Designing a minibinder against an Ilumatobacter polyketide cyclase family protein

The target is a polyketide cyclase/dehydrase/lipid transport protein from Ilumatobacter, possibly a single domain of it.

Target sequence: MKPWWVEREIAAPAGEAWALLVDVERWPAWGPSVSDAGLDGDAFGLGATGWVRTAVGVRVPFEITSFEDGEEWGWKVAGIPATDHRVRPVTDDRCVVGFGVPPLVAPYALVCRRALATIDGLLTG

Starting minibinder: MTKVERAVQEYFTLLIIAALKKKAGQKLTSKEKRVLKKARKIVRDYGKENDPELLEFFEDFADYDFDFID

The two are predicted to dock like this:
Amino acid sequence: MKPWWVEREIAAPAGEAWALLVDVERWPAWGPSVSDAGLDGDAFGLGATGWVRTAVGVRVPFEITSFEDGEEWGWKVAGIPATDHRVRPVTDDRCVVGFGVPPLVAPYALVCRRALATIDGLLTG
Amino acid sequence: MTKVERAVQEYFTLLIIAALKKKAGQKLTSKEKRVLKKARKIVRDYGKENDPELLEFFEDFADYDFDFID
């Protein structure tokens, strides 16, 4: 079953949106399920591992399972396939940011809509 | 956050915890199971009243009755 994509067009360059999505230290600013995060190594990319701290304080591991630099990445969290993330340009100053929500976690689409609104505020504020 | 957004967040936090506990040979506590069931109900009720596509999608998911919950 294909993921369900929720998207938002944002008045910001695609590169700025991408930079926000791949900087794990900034995830708590827009990811309401993430209170803290860290990489195990230096580079965010295919096969990178790290941890997130949930809103209730539990630290769980993650692994990046797909990665196209500047375009899309996906991950597993505690071994569970989680959201996909993508950015595509519309103009030099506008982009679309999207979250792909896998069927197993379908209700998470509501949280993704909130995250997109926060990302919009961060990029355009 | 809205009530339904908090419920979704709690639900998936507990799924993640359940996955970790299963790998460690552990089960969810009674409190964790109650939170999970409550969150399911809130999301289902929201979908029923506000978002038929979410309800349909969630109904397929809700029938799982994950082994690690039992």

All structures and binding effects described here are computed predictions, not experimental observations.

The first step is F61Y, in a loop of the binder, and modeling it leaves the complex unaffected. The substitution adds a hydroxyl to an aromatic ring. Neither version settles into a reliable position on the target, so there are no contacts to compare, and the starting design remains the current lead.

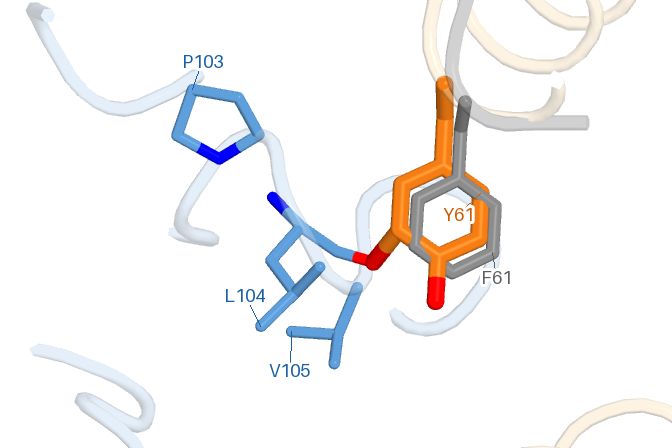
F61Y near target P103, L104 and V105, with the old side chain in gray, the new one in orange and target residues in blue. Throughout, dashed lines are the polar contacts of just the one model drawn; the text goes by what most predictions agree on, which may be fewer bonds.

F57I, in the binder's third helix, does essentially nothing to predicted binding. A flat ring gives way to a smaller, branched side chain, but how the binder would sit on the target stays uncertain.

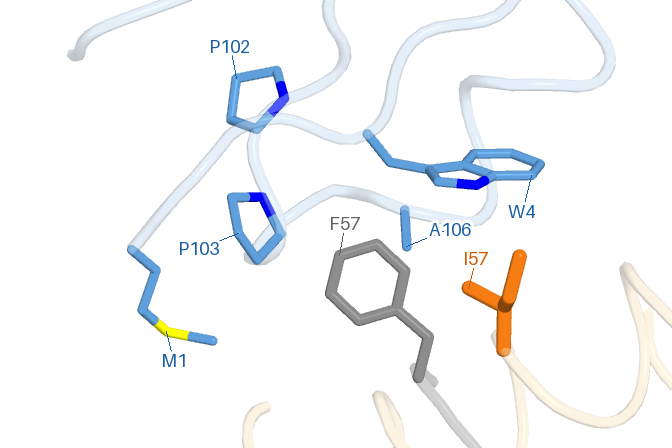
F57I with target M1, W4, P102, P103 and A106.

With F58H, one position along, predicted engagement of the target persists unchanged. Histidine is smaller and more polar than phenylalanine, and neither gives a dependable binding arrangement.

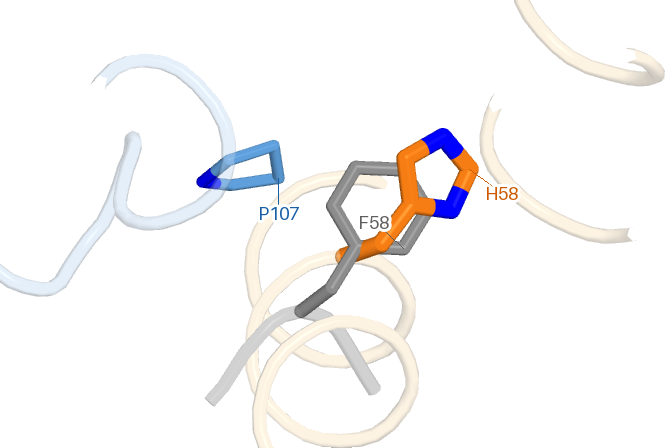
F58H with target P107.

Given I16W, in the first helix, the variant is expected to roughly equal the current lead. Tryptophan offers much more surface to bury, yet the extra bulk does not anchor the binder anywhere definite.

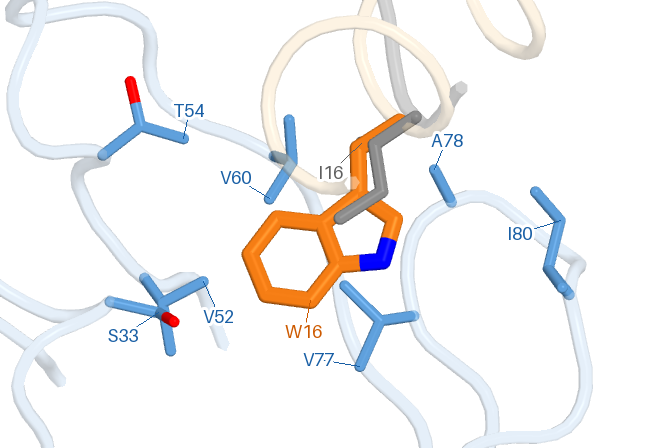
I16W with target S33, V52, T54, V60, V77, A78 and I80.

When V8I + Y64H is modeled, the complex is neither stabilized nor destabilized. One substitution lengthens a branched side chain in the first helix, and the other shrinks a ring in a loop. The binder's placement is still unresolved.

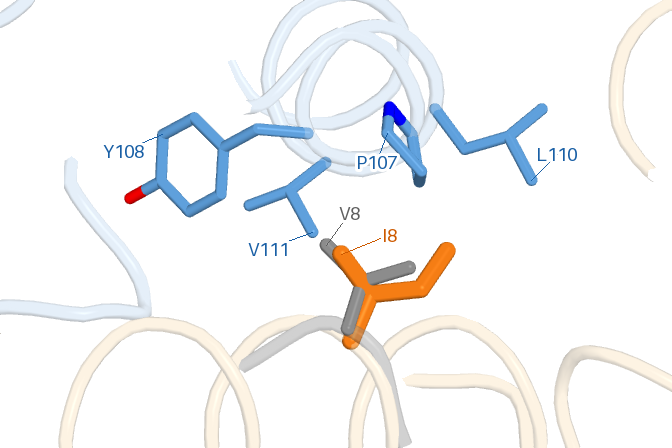
V8I with target P107, Y108, L110 and V111.

E10A + L15V makes little difference to predicted binding. The pair removes a negative charge and shortens a hydrophobic side chain, both in the first helix, without producing an interface we can trust.

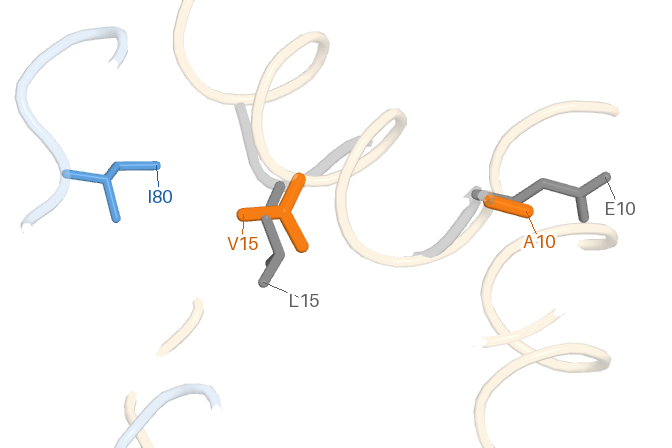
E10A + L15V with target I80.

Modeled engagement by the E53Q variant stays about level. This substitution neutralizes an acid in the third helix while keeping its shape, and again no clear docking emerges.

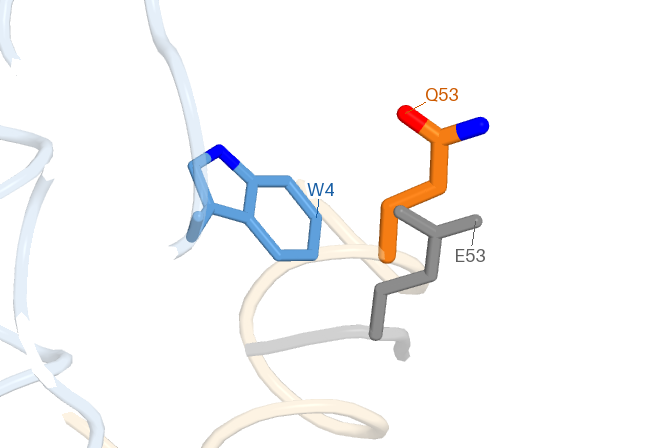
E53Q with target W4.

The F12M variant is expected to bind about as well as the current lead. A flexible hydrophobic chain replaces a rigid ring in the first helix, and neither yields contacts firm enough to interpret.

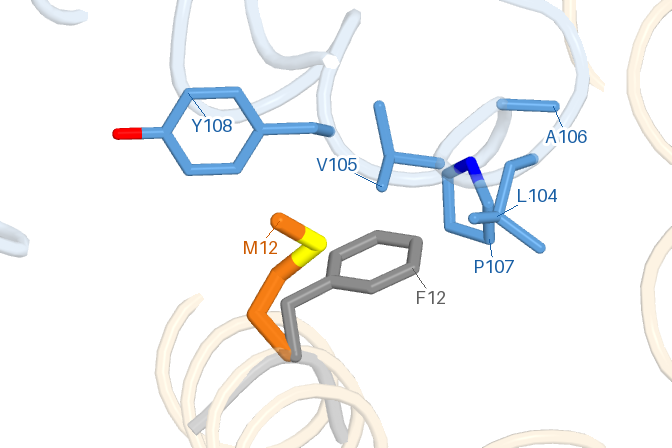
F12M with target L104, V105, A106, P107 and Y108.

Modeling E5D + I17M leaves the complex much as it was. In the first helix, an acid becomes shorter and a branched side chain becomes linear. The starting design is still the current lead. Bear in mind that a tie between two designs with no settled position says little about what those residues could do in a formed interface.

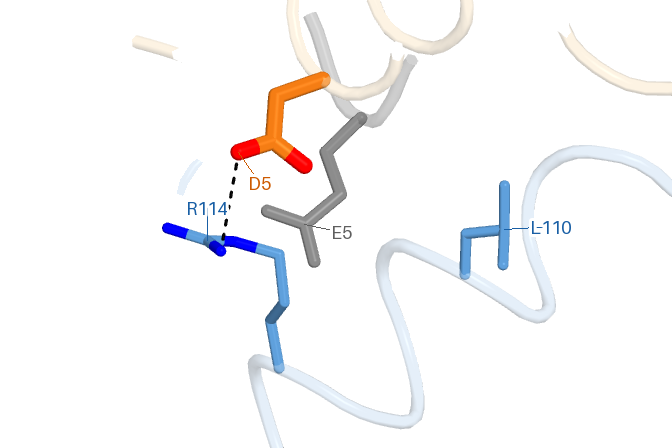
E5D with target L110 and R114.

What V8A does to predicted binding is improve it. The binder now takes up a definite position, with A8, in its first helix, resting against P107 in a helix of the target. Valine branches close to the backbone, whereas alanine has only a methyl group and also favors helix formation. A reasonable inference is that the smaller residue lets the two helices come together, which would fit the lack of benefit when the larger isoleucine was tried here alongside Y64H. V8A is carried forward into a new current lead.

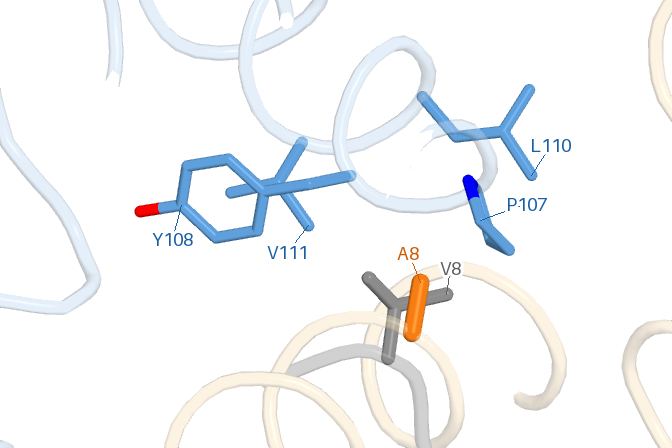
V8A with target P107, Y108, L110 and V111.

With F57I, now tried on top of V8A, predicted engagement of the target intensifies greatly. F57 lay against target W4, on a strand, and A106, in the helix. I57 keeps both and adds target P103, in the neighboring loop. The effects spread further: binder L15 meets target I80, binder I69 meets target L104, and binder E53 forms a hydrogen bond to target W4, although binder L20 leaves target V60. Isoleucine probably fits this hydrophobic spot more compactly than the ring, allowing the whole binder to reseat. The same substitution did nothing in the starting design, so its value depends on A8, presumably because an interface has to exist before it can be refined. F57I joins the current lead.

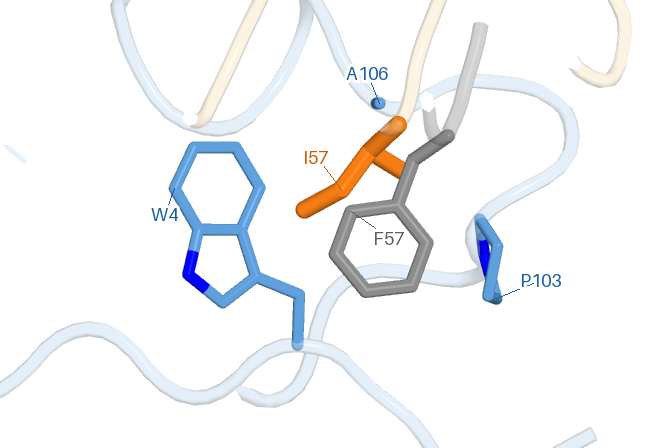
F57I with target W4, P103 and A106.

Given V43I, in the second helix, the variant is expected to match the current lead. Valine and isoleucine both sit against target P107. Binder L54 now reaches that proline too, but binder Y11 loses it, and the salt bridge from binder D51 to target R113 disappears along with the hydrogen bond from binder E53 to target W4. The gains and losses may cancel, or those polar links may contribute little. The current lead keeps V43.

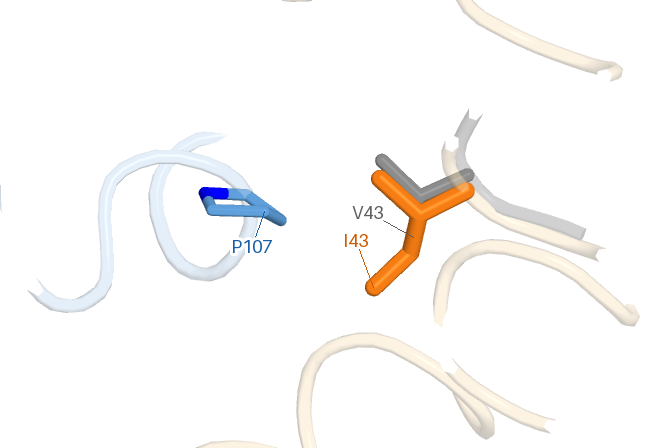
V43I with target P107.

When E5D + L20W is modeled, the complex is strongly destabilized. Binder E5 made a salt bridge with target R114 and also lay along L110 and R114. The shorter D5 retains the salt bridge but gives up the packing. Farther along the first helix, L20 touched target A78, while W20 spreads over V60, P61 and A78. Binder T13 and I17 pick up target T54 and V58, but binder L15 parts from both I80 and L104, and the bond from binder E53 to target W4 breaks. The tryptophan may be tilting the helix, trading central contacts for outlying ones, though the two substitutions cannot be separated here. New contacts do not necessarily mean a better fit, and neither substitution is kept.

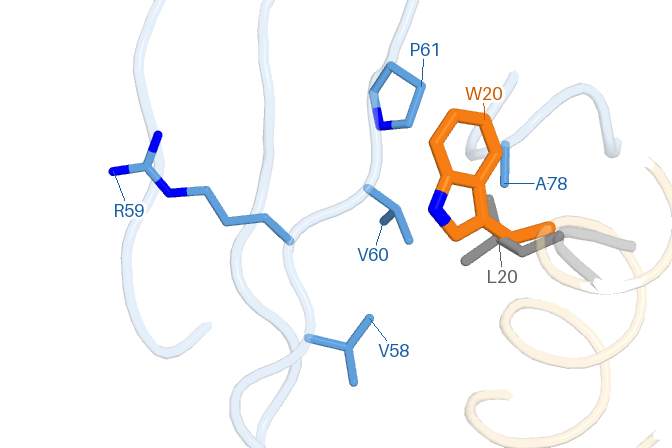
L20W with target V58, R59, V60, P61 and A78.

F61Y, revisited in the current lead, has essentially no effect on predicted binding. Either ring nestles against target M1, P103 and L104, and the added hydroxyl finds no hydrogen-bonding partner on the target. The ring seems to do the work at this loop position, and F61 stays.

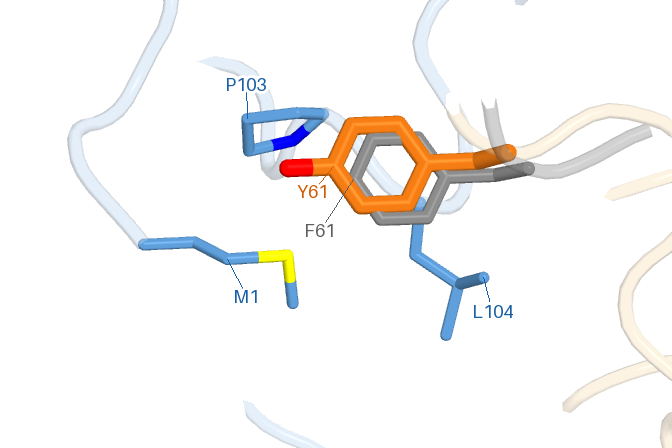
F61Y with target M1, P103 and L104.

Predicted engagement by the K23R variant holds steady. K23, in the first helix, only grazes target A78 and G79, whereas R23 hydrogen-bonds to the backbone of A78. At the rim of an interface, such a bond competes with water and restrains a flexible side chain, which may be why it brings no net gain. The current lead is unchanged.

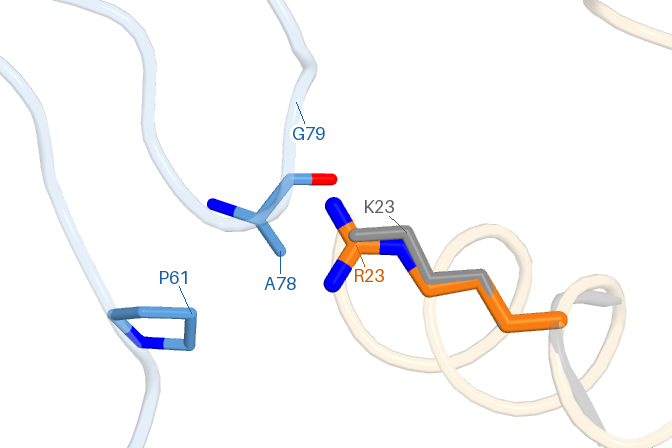
K23R with target P61, A78 and G79.

Given Y11E + F12L, the variant is expected to fall far short of the current lead. These first-helix rings covered much of the hydrophobic center of the site, Y11 against target P107 and F12 against A82, V105 and Y108. Without them, the binder no longer has a well-defined position. A glutamate would be costly to bury beside a proline, and leucine may be too small to fill the space F12 occupied. Either or both could be responsible, and both rings are retained.

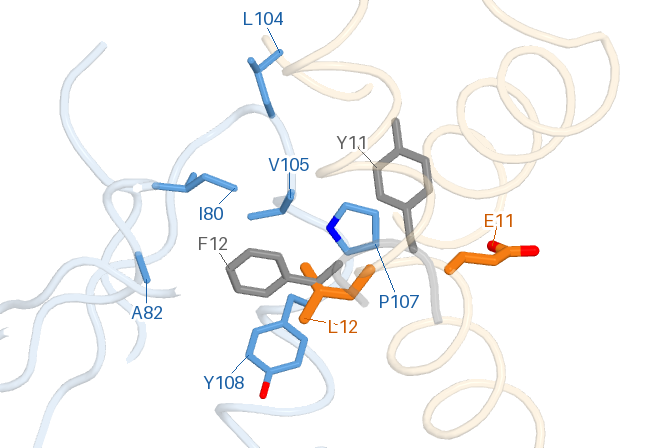
Y11E + F12L with target I80, A82, L104, V105, P107 and Y108.

Modeling L15V destabilizes the complex sharply. Binder L15 spans target I80 and L104, which belong to separate loops. V15 still touches L104 and picks up V105, but it no longer reaches I80, and binder I69 loses L104 as well. Because this substitution is made alone, the result can be assigned to it. Hydrophobic character is evidently not enough, and leucine's length is probably what bridges the loops, with its greater preference for helices perhaps helping. When L15V was tried earlier with E10A, there was no established interface to lose. L15 stays.

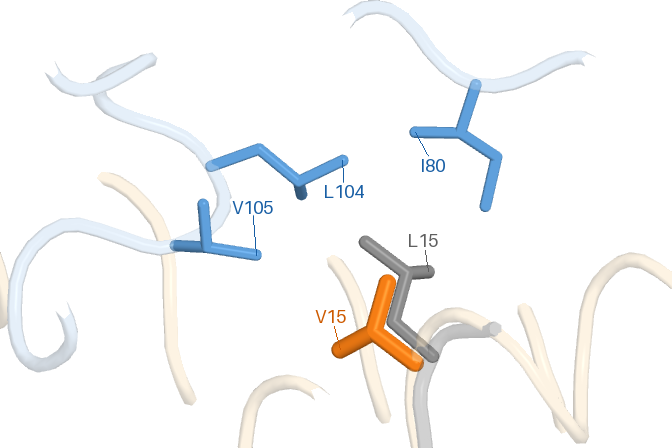
L15V with target I80, L104 and V105.

What Q9W + Y46E does to predicted binding is reduce it severely. Q9, in the binder's first helix, hydrogen-bonded to the backbone of target P32 and to S33, and also lay against S33. Y46, in the second helix, covered target L110. The variant cannot be placed reliably on the target. Tryptophan is likely too bulky to reproduce glutamine's bonds to that loop, and glutamate is a poor partner for a leucine. Both substitutions mismatch the local chemistry, so we cannot say which matters more, and both are dropped.

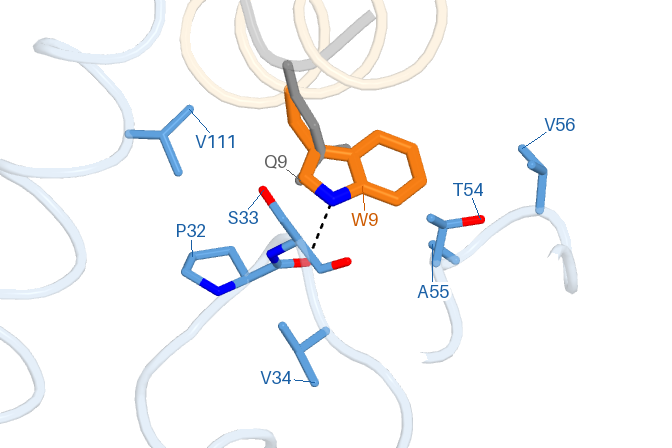
Q9W with target P32, S33, V34, T54, A55, V56 and V111.

With V43I + F58W, predicted engagement of the target strengthens. Binder I43 touches target P107, as valine did. In the third helix, F58 met only P107, while the broader W58 covers A106 too. Binder Y11 gains a hydrogen bond to the backbone of target L104, binder L20 returns to target V60, and binder L54 reaches P107. Since V43I alone brought the L54 contact without any improvement, the tryptophan is the likelier source of the gain, perhaps because its ring caps more of the target helix. F58W is never tested alone, however, so it may need I43 beside it. Both are carried forward.

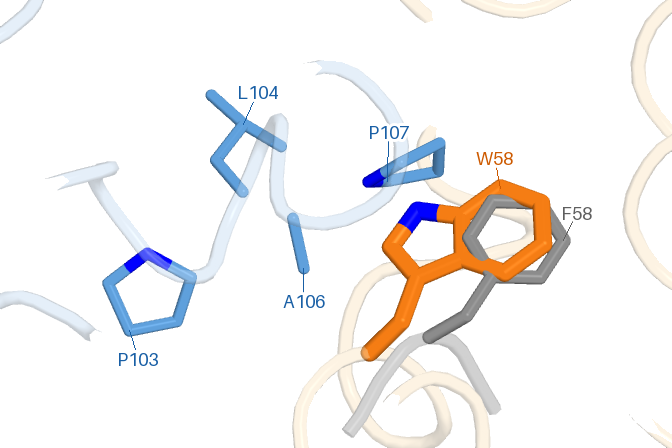
F58W with target P103, L104, A106 and P107.

The best design overall is therefore V8A + V43I + F57I + F58W. It has a confidently modeled interface and is predicted to bind far better than the starting design.

Final sequence: MTKVERAAQEYFTLLIIAALKKKAGQKLTSKEKRVLKKARKIIRDYGKENDPELLEIWEDFADYDFDFID

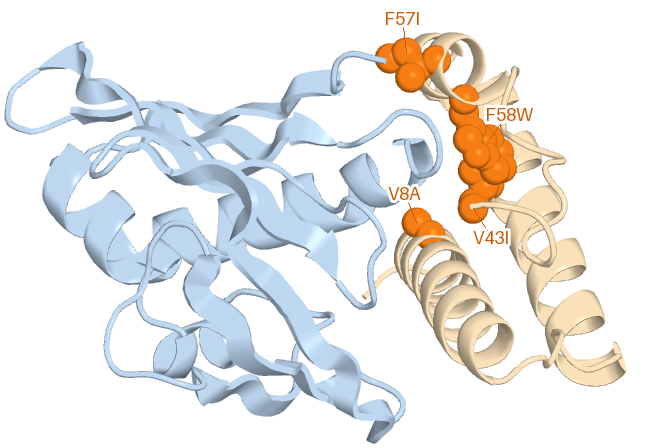
The final complex, with the target in pale blue, the binder in pale orange and side chains that differ from the start as orange spheres.

For this target, the predictions favor a closely fitted hydrophobic surface around its P103 to L110 stretch, centered on P107. Binder position 8 should be small, as alanine is, with Y11, I43, L54 and W58 completing the enclosure of the proline. Position 57 does better with isoleucine than phenylalanine against target W4, P103 and A106, once A8 is present. Position 15 needs leucine's reach to link target I80 and L104. The favored design also keeps aromatic rings at position 12, against target A82, V105 and Y108, and at position 46, against target L110. Position 61 accepts phenylalanine or tyrosine.

Around this core, the predictions favor keeping binder Q9 for its hydrogen bonds to target P32 and S33, and binder E5 for both pairing with and packing against target R114, although the evidence for each comes from paired substitutions. An extra hydrogen bond from position 23 offers no expected advantage. The things to avoid are valine at position 8 or 15 and, with the caveat that these were changed in pairs, an acid in place of Y11 or Y46, a smaller residue at position 5 or 12, and tryptophan at position 9 or 20.